Substitutions in an antibody Fv against a DUF4160 domain-containing protein

The target was a DUF4160 domain-containing protein from Bacteroidota: MFGMKFFFFSLEHTPIHIHVRNSEGTAKFNLLPEIKLIEAKGMKPKDLVLAEALIDERKEEIIAKWHEIHGK

The starting design was an antibody Fv with a heavy chain (HC) and a light chain (LC): VH: EVKLEESGGGLVQPGGSMKLSCVASGFTSDVYDMNWVRQSPEKGLEWVAEIEIGPDSSVTYYAESVKGRFTISSDKSKRSVYLQMNNLRAEDTGIYFCSLLVTLDLYWGQGTLVTVSS VL: QAVVTQESALTTSPGETVTLTCRSSTGDARDRLLANWVQEKPDHLFTGLIGGTRSRFPGVPARFSGSLIGDKAALTITGAQTDDEAIYFCALLRRNSWVFGGGTKLTVL

A model of the two together, with the target as the first chain:
């Protein structure tokens, strides 16, 4: 989706977060209490803006999948 | 704190040239975008040009109305962006703002006035 | 060539909730994901409000929030104040260009 891959690591901790990567770099977003960029390396600002918006659009789906993977 | 400071505006005749400068400070990323945006009573806000600054390279984009006449450039060591404006027209008159997009944050300067008039 | 449509003017009262909208002419609903909100006060004082659809810039009051409503991006002011009277621009930060709307003049009476 837009050349981005969104994923979780299997041993992640709270706060609930998601990782994003593309050809230039990576980013990490927390989802709660609100969506927040925590970490970015190499990703262009416009790609970070788009990634945040895509995460926001699917926020509840992402949270549900996080709990499914991490048993909570 | 992020600060942007534009300079170089003034009065110029049609067909003339002018160079605008913008210095950005207070941020640490090596990946950021610098933009020129102009405002006029007739057209409101109009995007003019962008330079995307990466670690090893840069990419430029221009509005169709200025392509071939304006050139955006940068000096990464000075965190500066420039707009060389050639063959100026009356419709280029406006307040020119420098804007910085870094991470998710968008910052604006105070603007510099460009008046193209006989 | 994209055109961004905003309400030309809205009127609200102190304490009320008001929502401003932003829509792209392309018919591509994905354009609403690119919207950023900017406030203009006299004399050409521009302040970024919302980036990345919902992220408030540092120092922006919590009464400002960004969202997506249908095919539009939206800016909501919850509990409007008299000093929120301003012109509000939506900007689409597309890959190779920025496109501004015409701005919404918000009056708070």
């Amino acid at each position: 989706m837009f050349g981005m891959k969104f994923f979780f690591f299997s041993l992640e901790h709270t706060p609930i977060h998601i990782h994003v990567r593309n050809s230039e770099g990576t980013a990490k977003f927390n989802l709660l209490p609100e969506i927040k960029l925590i970490e970015a390396k190499g990703m262009k600002p416009k790609d970070l803006v788009l990634a945040e918006a895509l995460i926001d659009e699917r926020k509840e789906e992402i949270i549900a999948k996080w709990h499914e993977i991490h048993g909570k | 704190e992020v600060k942007l400071e534009e300079s170089g505006g003034g009065l110029v005749q049609p067909g003339g040239s002018m160079k605008l400068s913008c210095v950005a400070s207070g941020f640490t990323s090596d990946v950021y975008d610098m933009n020129w945006v102009r405002q006029s009573p007739e057209k409101g806000l109009e995007w003019v040009a962008e330079i995307e600054i990466g670690p090893d390279s840069s990419v430029t984009y221009y509005a169709e109305s200025v392509k071939g006449r304006f050139t955006i450039s940068s000096d990464k060591s000075k965190r500066s962006v420039y707009l060389q404006m050639n063959n100026l027209r009356a419709e280029d008159t406006g307040i020119y703002f420098c804007s910085l997009l870094v991470t998710l944050d968008l910052y604006w300067g105070q603007g510099t006035l460009v008046t193209v008039s006989s | 060539q994209a055109v961004v449509t905003q309400e030309s003017a809205l009127t609200t009262s102190p304490g009320e909730t008001v929502t401003l909208t932003c829509r792209s002419s392309t018919g591509d609903a994905r354009d609403r994901l690119l919207a950023n909100w900017v406030q203009e006060k006299p004399d050409h004082l521009f302040t970024g409000l919302i980036g990345g659809t919902r992220s408030r810039f540092p120092g922006v009051p919590a009464r400002f929030s960004g969202s997506l409503i249908g095919d539009k991006a939206a800016l909501t002011i919850t509990g409007a104040q008299t000093d929120d009277e301003a012109i509000y621009f939506c900007a689409l930060l597309r890959r190779n260009s920025w496109v501004f709307g015409g701005g919404t003049k918000l009056t708070v009476l």

All structures and outcomes here were computed from models of the interface, not measured. Numbering is sequential along each chain, and residues without an HC or LC label belong to the target.

The Fv sat on a target helix running from Pro45 to Glu57. At its beginning, HC Glu50 and HC Glu52 formed salt bridges with Lys46, the latter also reaching Lys44. Along the middle, HC Leu104 and LC Leu33 covered largely hydrophobic surface. At the acidic far end, LC Arg54 paired with Asp56 and LC Arg32 with Glu57. Each candidate was built on the current lead, initially this design.

1. Introducing HC L104F + LC R56K was predicted to lower binding. HC Leu104 had rested against Leu37, Leu48, Val49 and Glu52, while LC Arg56 only grazed Glu34. The candidate could not be placed reliably. A rigid ring may have fitted the leucine's site poorly, but neither substitution was tested alone.

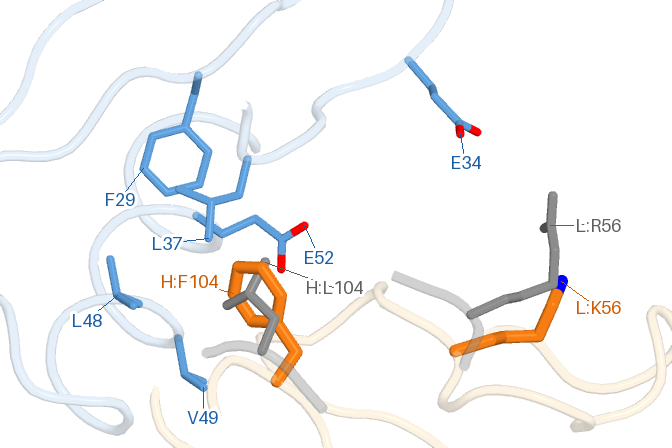
HC L104F + LC R56K near Glu34, Leu37, Leu48 and Val49, with old side chains gray, new ones orange and target residues blue. Only one of the repeated predictions is pictured each time, with dashes for its possible hydrogen bonds; the text goes by what most predictions agree on, which may be fewer bonds.

2. HC V102A + HC L104N strengthened the predicted interaction, and this candidate became the current lead. HC Ala102 gave up a marginal contact with Pro45. HC Asn104 still lay against Leu37, Leu48 and Val49, and its amide added a hydrogen bond to Glu52. Elsewhere, HC Leu101 reached Lys46, LC Leu33 reached Phe2, and LC Arg30 formed a salt bridge with Asp47. Either substitution could have driven the gain.

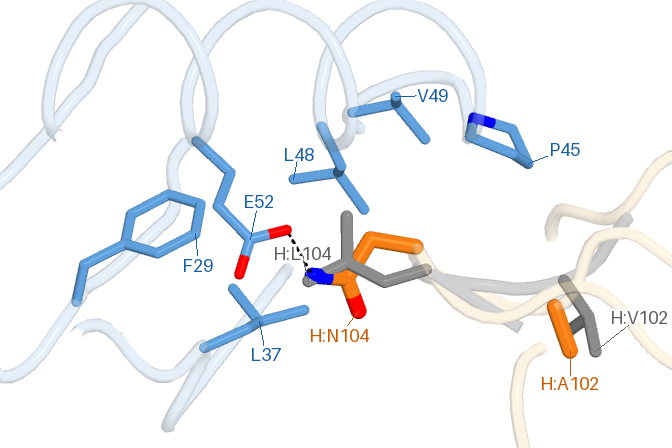
HC V102A + HC L104N beside Leu37, Pro45, Leu48, Val49 and Glu52.

3. The LC R54N variant's modelled binding underperformed the current lead. The arginine had lain against Asp56 and formed a salt bridge with it. No dependable pose emerged, but a short, neutral asparagine probably could not replace that charge pair.

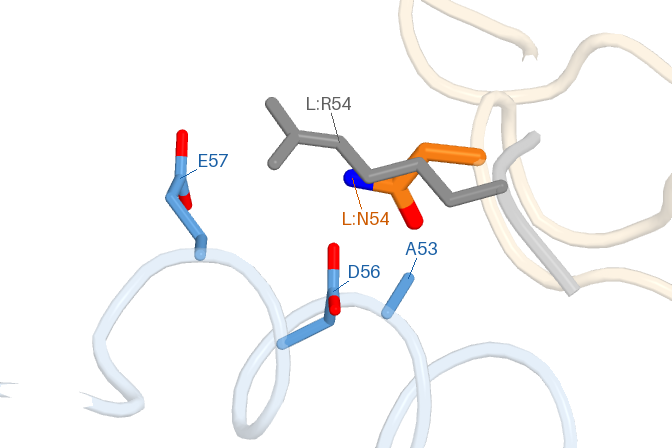
LC R54N laid onto the earlier design's pose, near Ala53, Asp56 and Glu57.

4. Following LC R30V, the target was expected to be bound worse than by the current lead. LC Arg30 had paired with Asp47, and the candidate's placement was uncertain. Valine lacks both the reach and the charge of arginine, and either loss might have mattered.

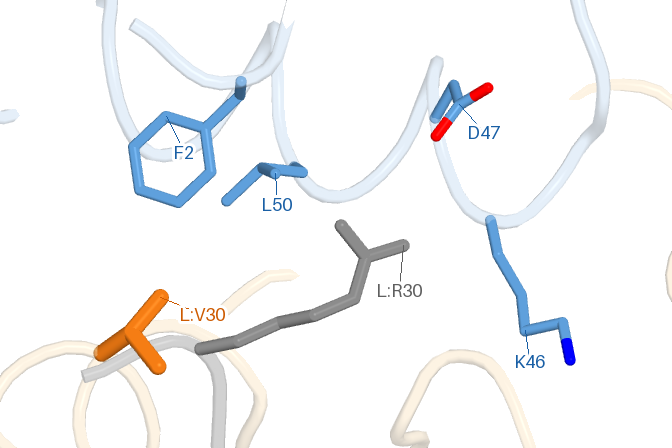
LC R30V with Phe2, Lys46, Asp47 and Leu50.

5. The binder bearing LC G52D + LC S55D was predicted to stick to the target worse than the current lead. LC Gly52 had skimmed Val49 and Ala53, and LC Ser55 had hydrogen-bonded to Glu52. The new contacts were unresolved, though repulsion between the added carboxylates and this acidic part of the helix was plausible.

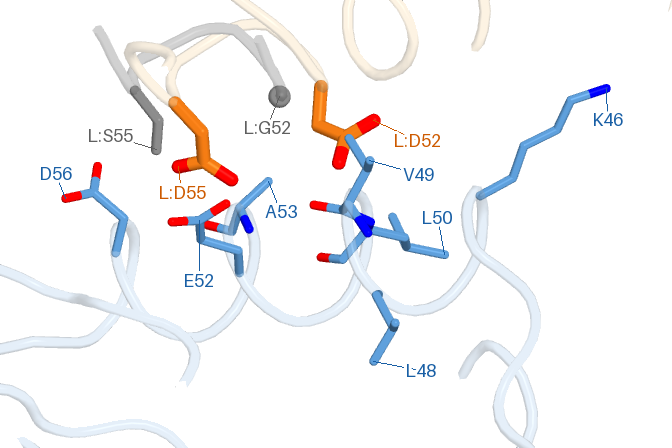
LC G52D + LC S55D overlaid on the earlier design's pose, near Val49, Glu52, Ala53 and Asp56.

6. Introducing HC T103P + LC S55G lowered computed binding. HC Thr103 had touched Leu37 and Leu48, and LC Ser55 had bonded to Glu52. Proline restricts a backbone while glycine loosens it, so either loop may have changed shape, but the model was too uncertain to show this.

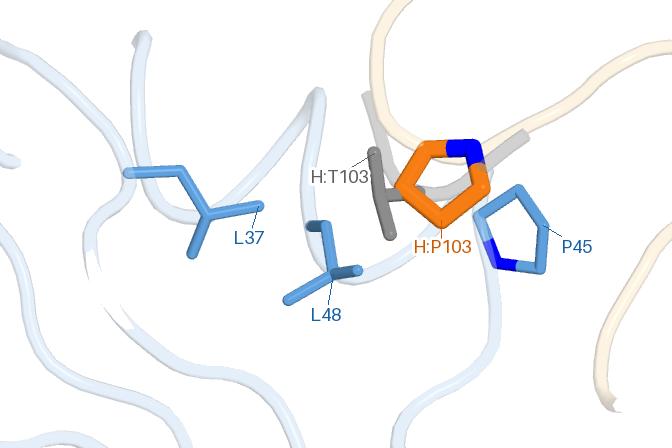
HC T103P beside Leu37, Pro45 and Leu48.

7. HC N104Q + LC S55A weakened the predicted interaction. Both original residues had hydrogen-bonded to Glu52. Glutamine carries its amide one carbon farther out and alanine has no hydroxyl, so both bonds may have suffered. Without a trustworthy pose, this remained an inference.

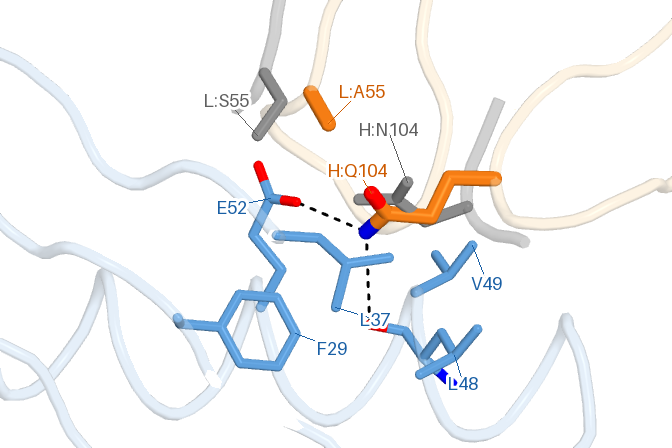
HC N104Q + LC S55A with Leu37, Leu48, Val49 and Glu52.

8. The HC N104L + LC L34M variant outperformed the current lead in modelled binding and replaced it. The restored HC Leu104 traded the hydrogen bond to Glu52 for packing. LC Met34 kept the leucine's contacts with Val49 and Leu50 and, being longer and more flexible, also reached Lys46. LC Arg30 left Asp47 for Leu50, and HC Thr103 eased away from Leu37. Broader packing may have outweighed the lost polar bonds, though the two substitutions were not separated.

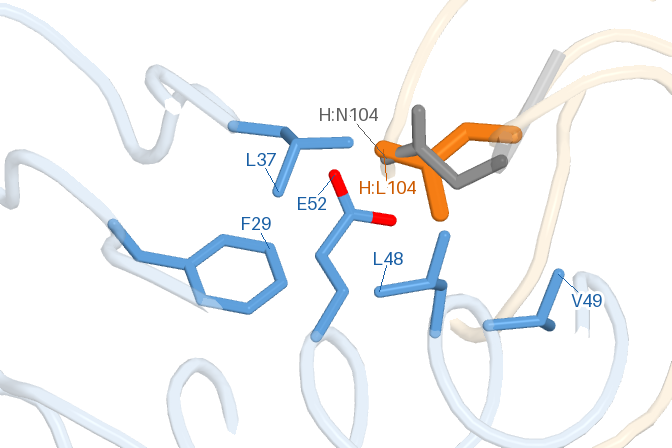
HC N104L among Phe29, Leu37, Leu48, Val49 and Glu52.

9. Following HC T103V + LC R54Y, the target was predicted to be bound far worse than by the current lead. HC Thr103 had only brushed the surface around Leu48, whereas LC Arg54 had held Asp56. The candidate had no reliable placement. Removing the positive charge was a likely contributor, as with asparagine at that position.

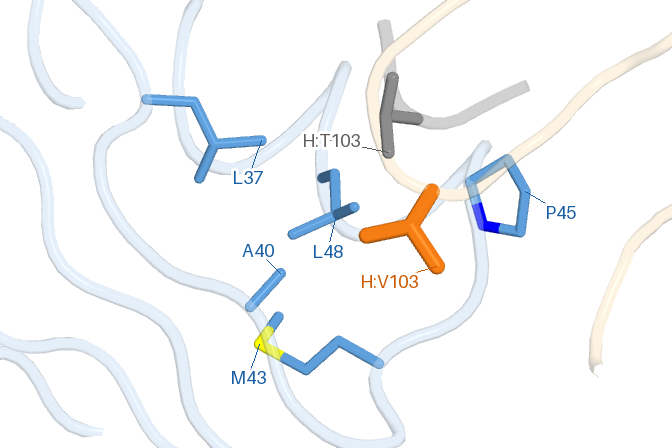
HC T103V laid onto the earlier design's pose, near Leu37, Met43, Pro45 and Leu48.

10. The binder bearing LC R56I + LC R95G was expected to hold the target far worse than the current lead. LC Arg56 had made no lasting contact, while LC Arg95 had shared a backbone hydrogen bond with Lys46. Glycine may have loosened the loop presenting that bond, but the pose was doubtful and the cause unresolved.

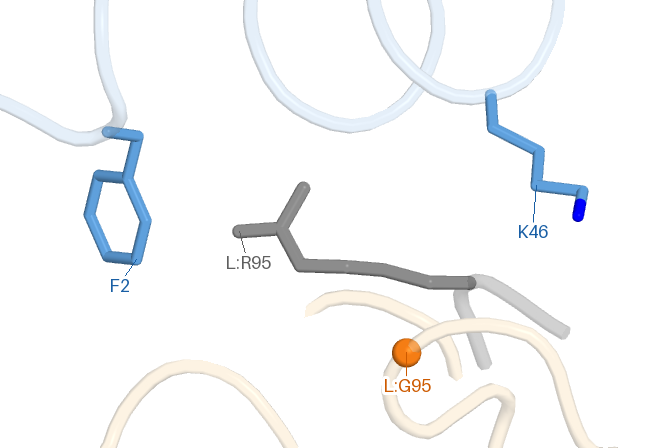
LC R95G with Phe2 and Lys46.

11. Introducing LC L33I + LC R54Y sharply lowered predicted binding. LC Leu33 had nestled among Phe2, Leu50, Ala53 and Leu54, and LC Arg54 had paired with Asp56. No convincing complex was modelled. Tyrosine again removed the charge, so the cost of isoleucine's different branching could not be judged.

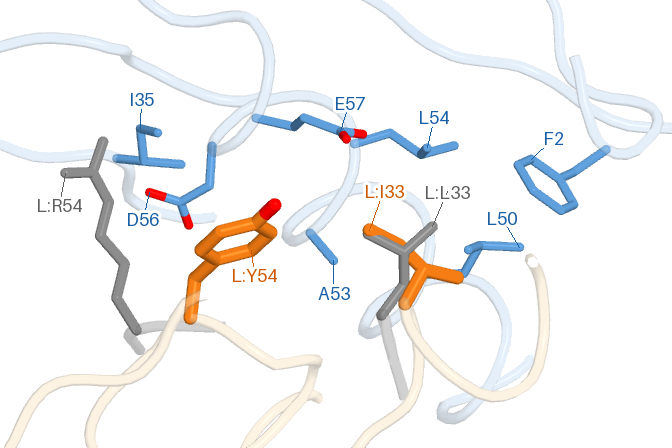
LC L33I + LC R54Y near Phe2, Leu50, Ala53, Leu54 and Asp56.

12. The thing to know about LC L33K was that it greatly weakened the modelled interaction. Lysine kept contact with Leu54 but abandoned Phe2, Leu50 and Ala53. It paired with Glu57, while LC Arg32 lost its own bridge to that residue and HC Leu101 lost Lys46. The candidate apparently sacrificed hydrophobic packing merely to exchange one salt bridge for another.

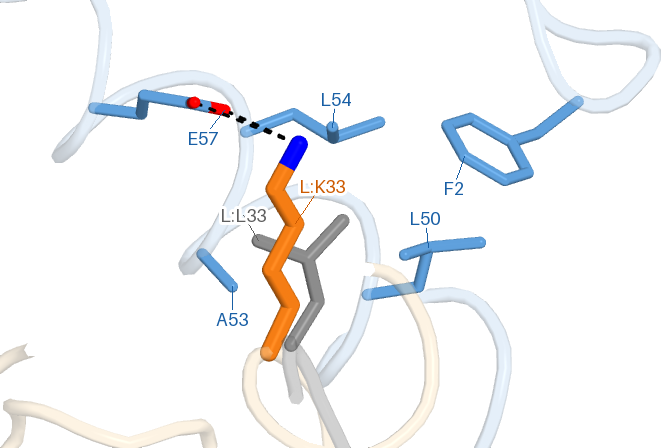
LC L33K beside Phe2, Leu50, Ala53, Leu54 and Glu57.

13. The LC T53K variant's predicted binding paralleled the current lead, and the substitution was not kept. LC Thr53 had touched Ala53 and hydrogen-bonded to Asp56. Lysine lay along Glu52, Ala53 and Asp56 without forming a salt bridge, so wider packing may have just offset the lost bond.

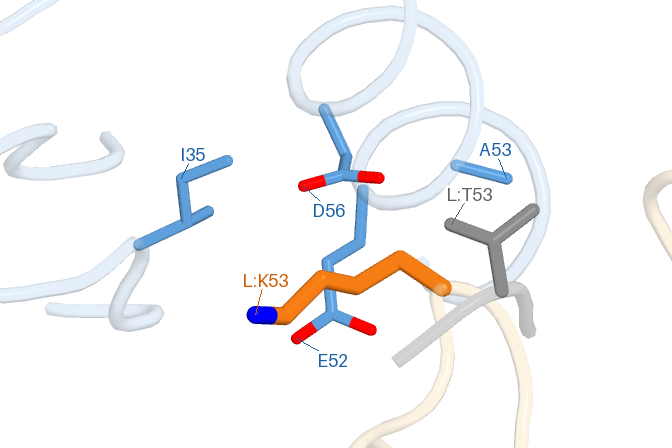
LC T53K with Ile35, Glu52, Ala53 and Asp56.

14. Following LC A35H, the target was predicted to be bound better, making this candidate the current lead. Neither alanine nor histidine steadily touched the target. Elsewhere, LC Ala29 gained contact with Phe2, and LC Arg54 lost its packing against Asp56 but kept the salt bridge. The larger side chain may have shifted nearby loops, though no direct contact explained the gain.

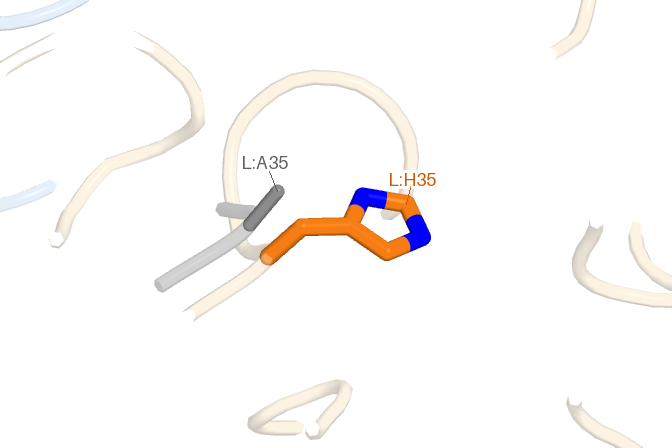
LC A35H, with no target residue close enough to be drawn.

15. The binder bearing LC L33R + LC M34L was computed to stick worse than the current lead. LC Arg33 preserved the contacts with Leu50, Ala53 and Leu54 and paired with Glu57, while LC Arg30 regained Asp47. However, LC Leu34 and HC Leu101 no longer reached Lys46, and LC Ala29 left Phe2. The added salt bridges seemingly did not repay the lost packing.

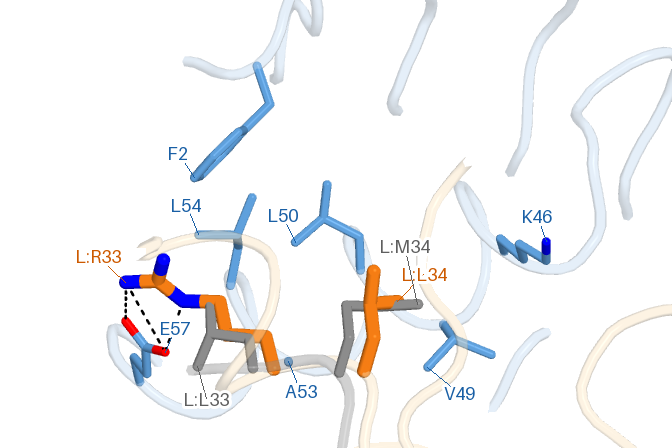
LC L33R + LC M34L near Lys46, Val49, Leu50, Leu54 and Glu57.

16. Introducing HC D105F was predicted to lower binding severely. Neither residue had a stable target contact, yet HC Leu101 lost Lys46, LC Ala29 lost Phe2 and LC Arg30 lost Leu50. Losses on both chains suggested that the aspartate supported the shape of the binding site, or that the bulky ring distorted it.

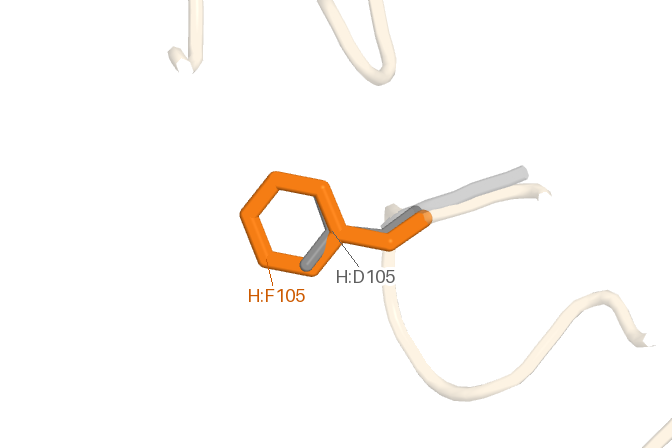
HC D105F, with no target residue within drawing range.

17. LC S55K strengthened the computed interaction and was carried into the current lead. Serine's hydrogen bond to Glu52 gave way to lysine packing against the same residue. No salt bridge appeared, although a positive charge near this acidic surface may have helped. The serine's bond was thus dispensable, and its loss need not have explained the earlier results with aspartate, glycine and alanine.

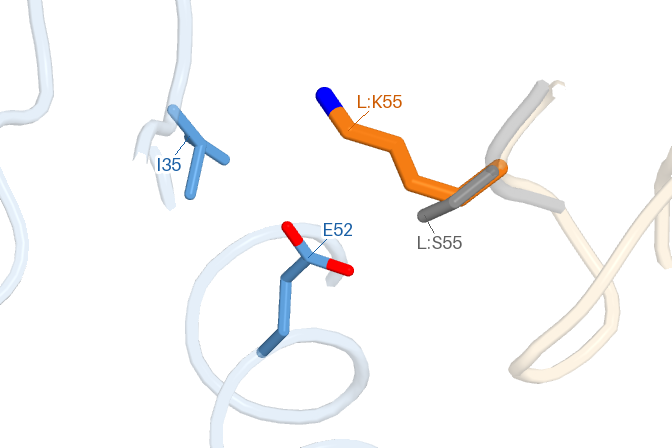
LC S55K beside Ile35 and Glu52.

18. The LC R32L variant underperformed the current lead in predicted binding. The salt bridge to Glu57 disappeared, leucine found no steady partner, and LC Ala29 lost Phe2. LC Thr53 gained a hydrogen bond to Glu57, and LC Leu33 and LC Arg54 added packing on Phe2 and Asp56 respectively, but these apparently could not replace the charge pair.

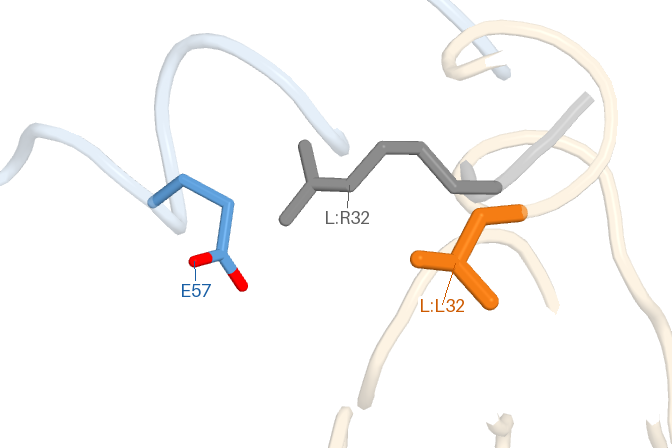
LC R32L with Glu57.

The best design overall was candidate 17: VH: EVKLEESGGGLVQPGGSMKLSCVASGFTSDVYDMNWVRQSPEKGLEWVAEIEIGPDSSVTYYAESVKGRFTISSDKSKRSVYLQMNNLRAEDTGIYFCSLLATLDLYWGQGTLVTVSS VL: QAVVTQESALTTSPGETVTLTCRSSTGDARDRLMHNWVQEKPDHLFTGLIGGTRKRFPGVPARFSGSLIGDKAALTITGAQTDDEAIYFCALLRRNSWVFGGGTKLTVL

It carried HC V102A + LC L34M + LC A35H + LC S55K, with HC position 104 back at leucine. Its predicted binding was far better than the starting design's, and its interface was modelled with moderate confidence.

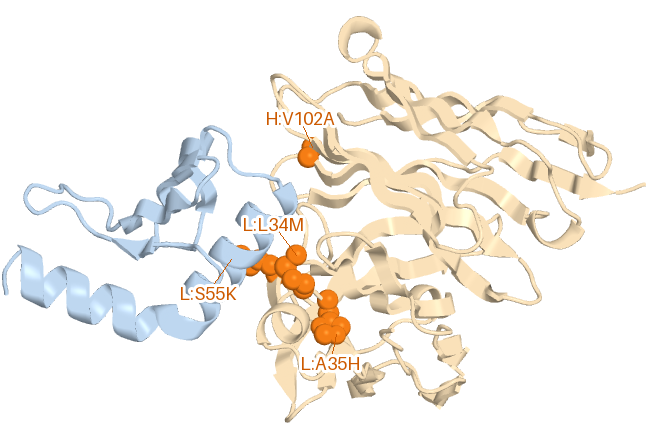
The final complex, with the target pale blue, the binder pale orange and side chains that differ from the start as orange spheres.

Taken together, the predictions favored a hydrophobic center with matching charges at both ends of the target helix. In the center, they favored LC Leu33 against Leu50, Ala53 and Leu54, and a flexible LC Met34 spanning Lys46, Val49 and Leu50. A medium-sized side chain suited HC position 104, where both leucine and asparagine covered Leu37, Leu48 and Val49. At the basic end, acidic HC Glu50 and HC Glu52 met Lys46 and Lys44, supported by packing from HC Leu101 and backbone hydrogen bonds from LC Arg94 and LC Arg95. At the acidic end, the predictions favored long, positive side chains: LC Arg32 for Glu57, LC Arg54 for Asp56 and LC Lys55 beside Glu52.

They disfavored neutral replacements for LC Arg30, LC Arg32 or LC Arg54, a charged residue at LC position 33, and added acids facing Glu52, although the acids were tested only as a pair. Positions without direct contacts mattered too, with histidine preferred over alanine at LC position 35 and aspartate strongly preferred over phenylalanine at HC position 105.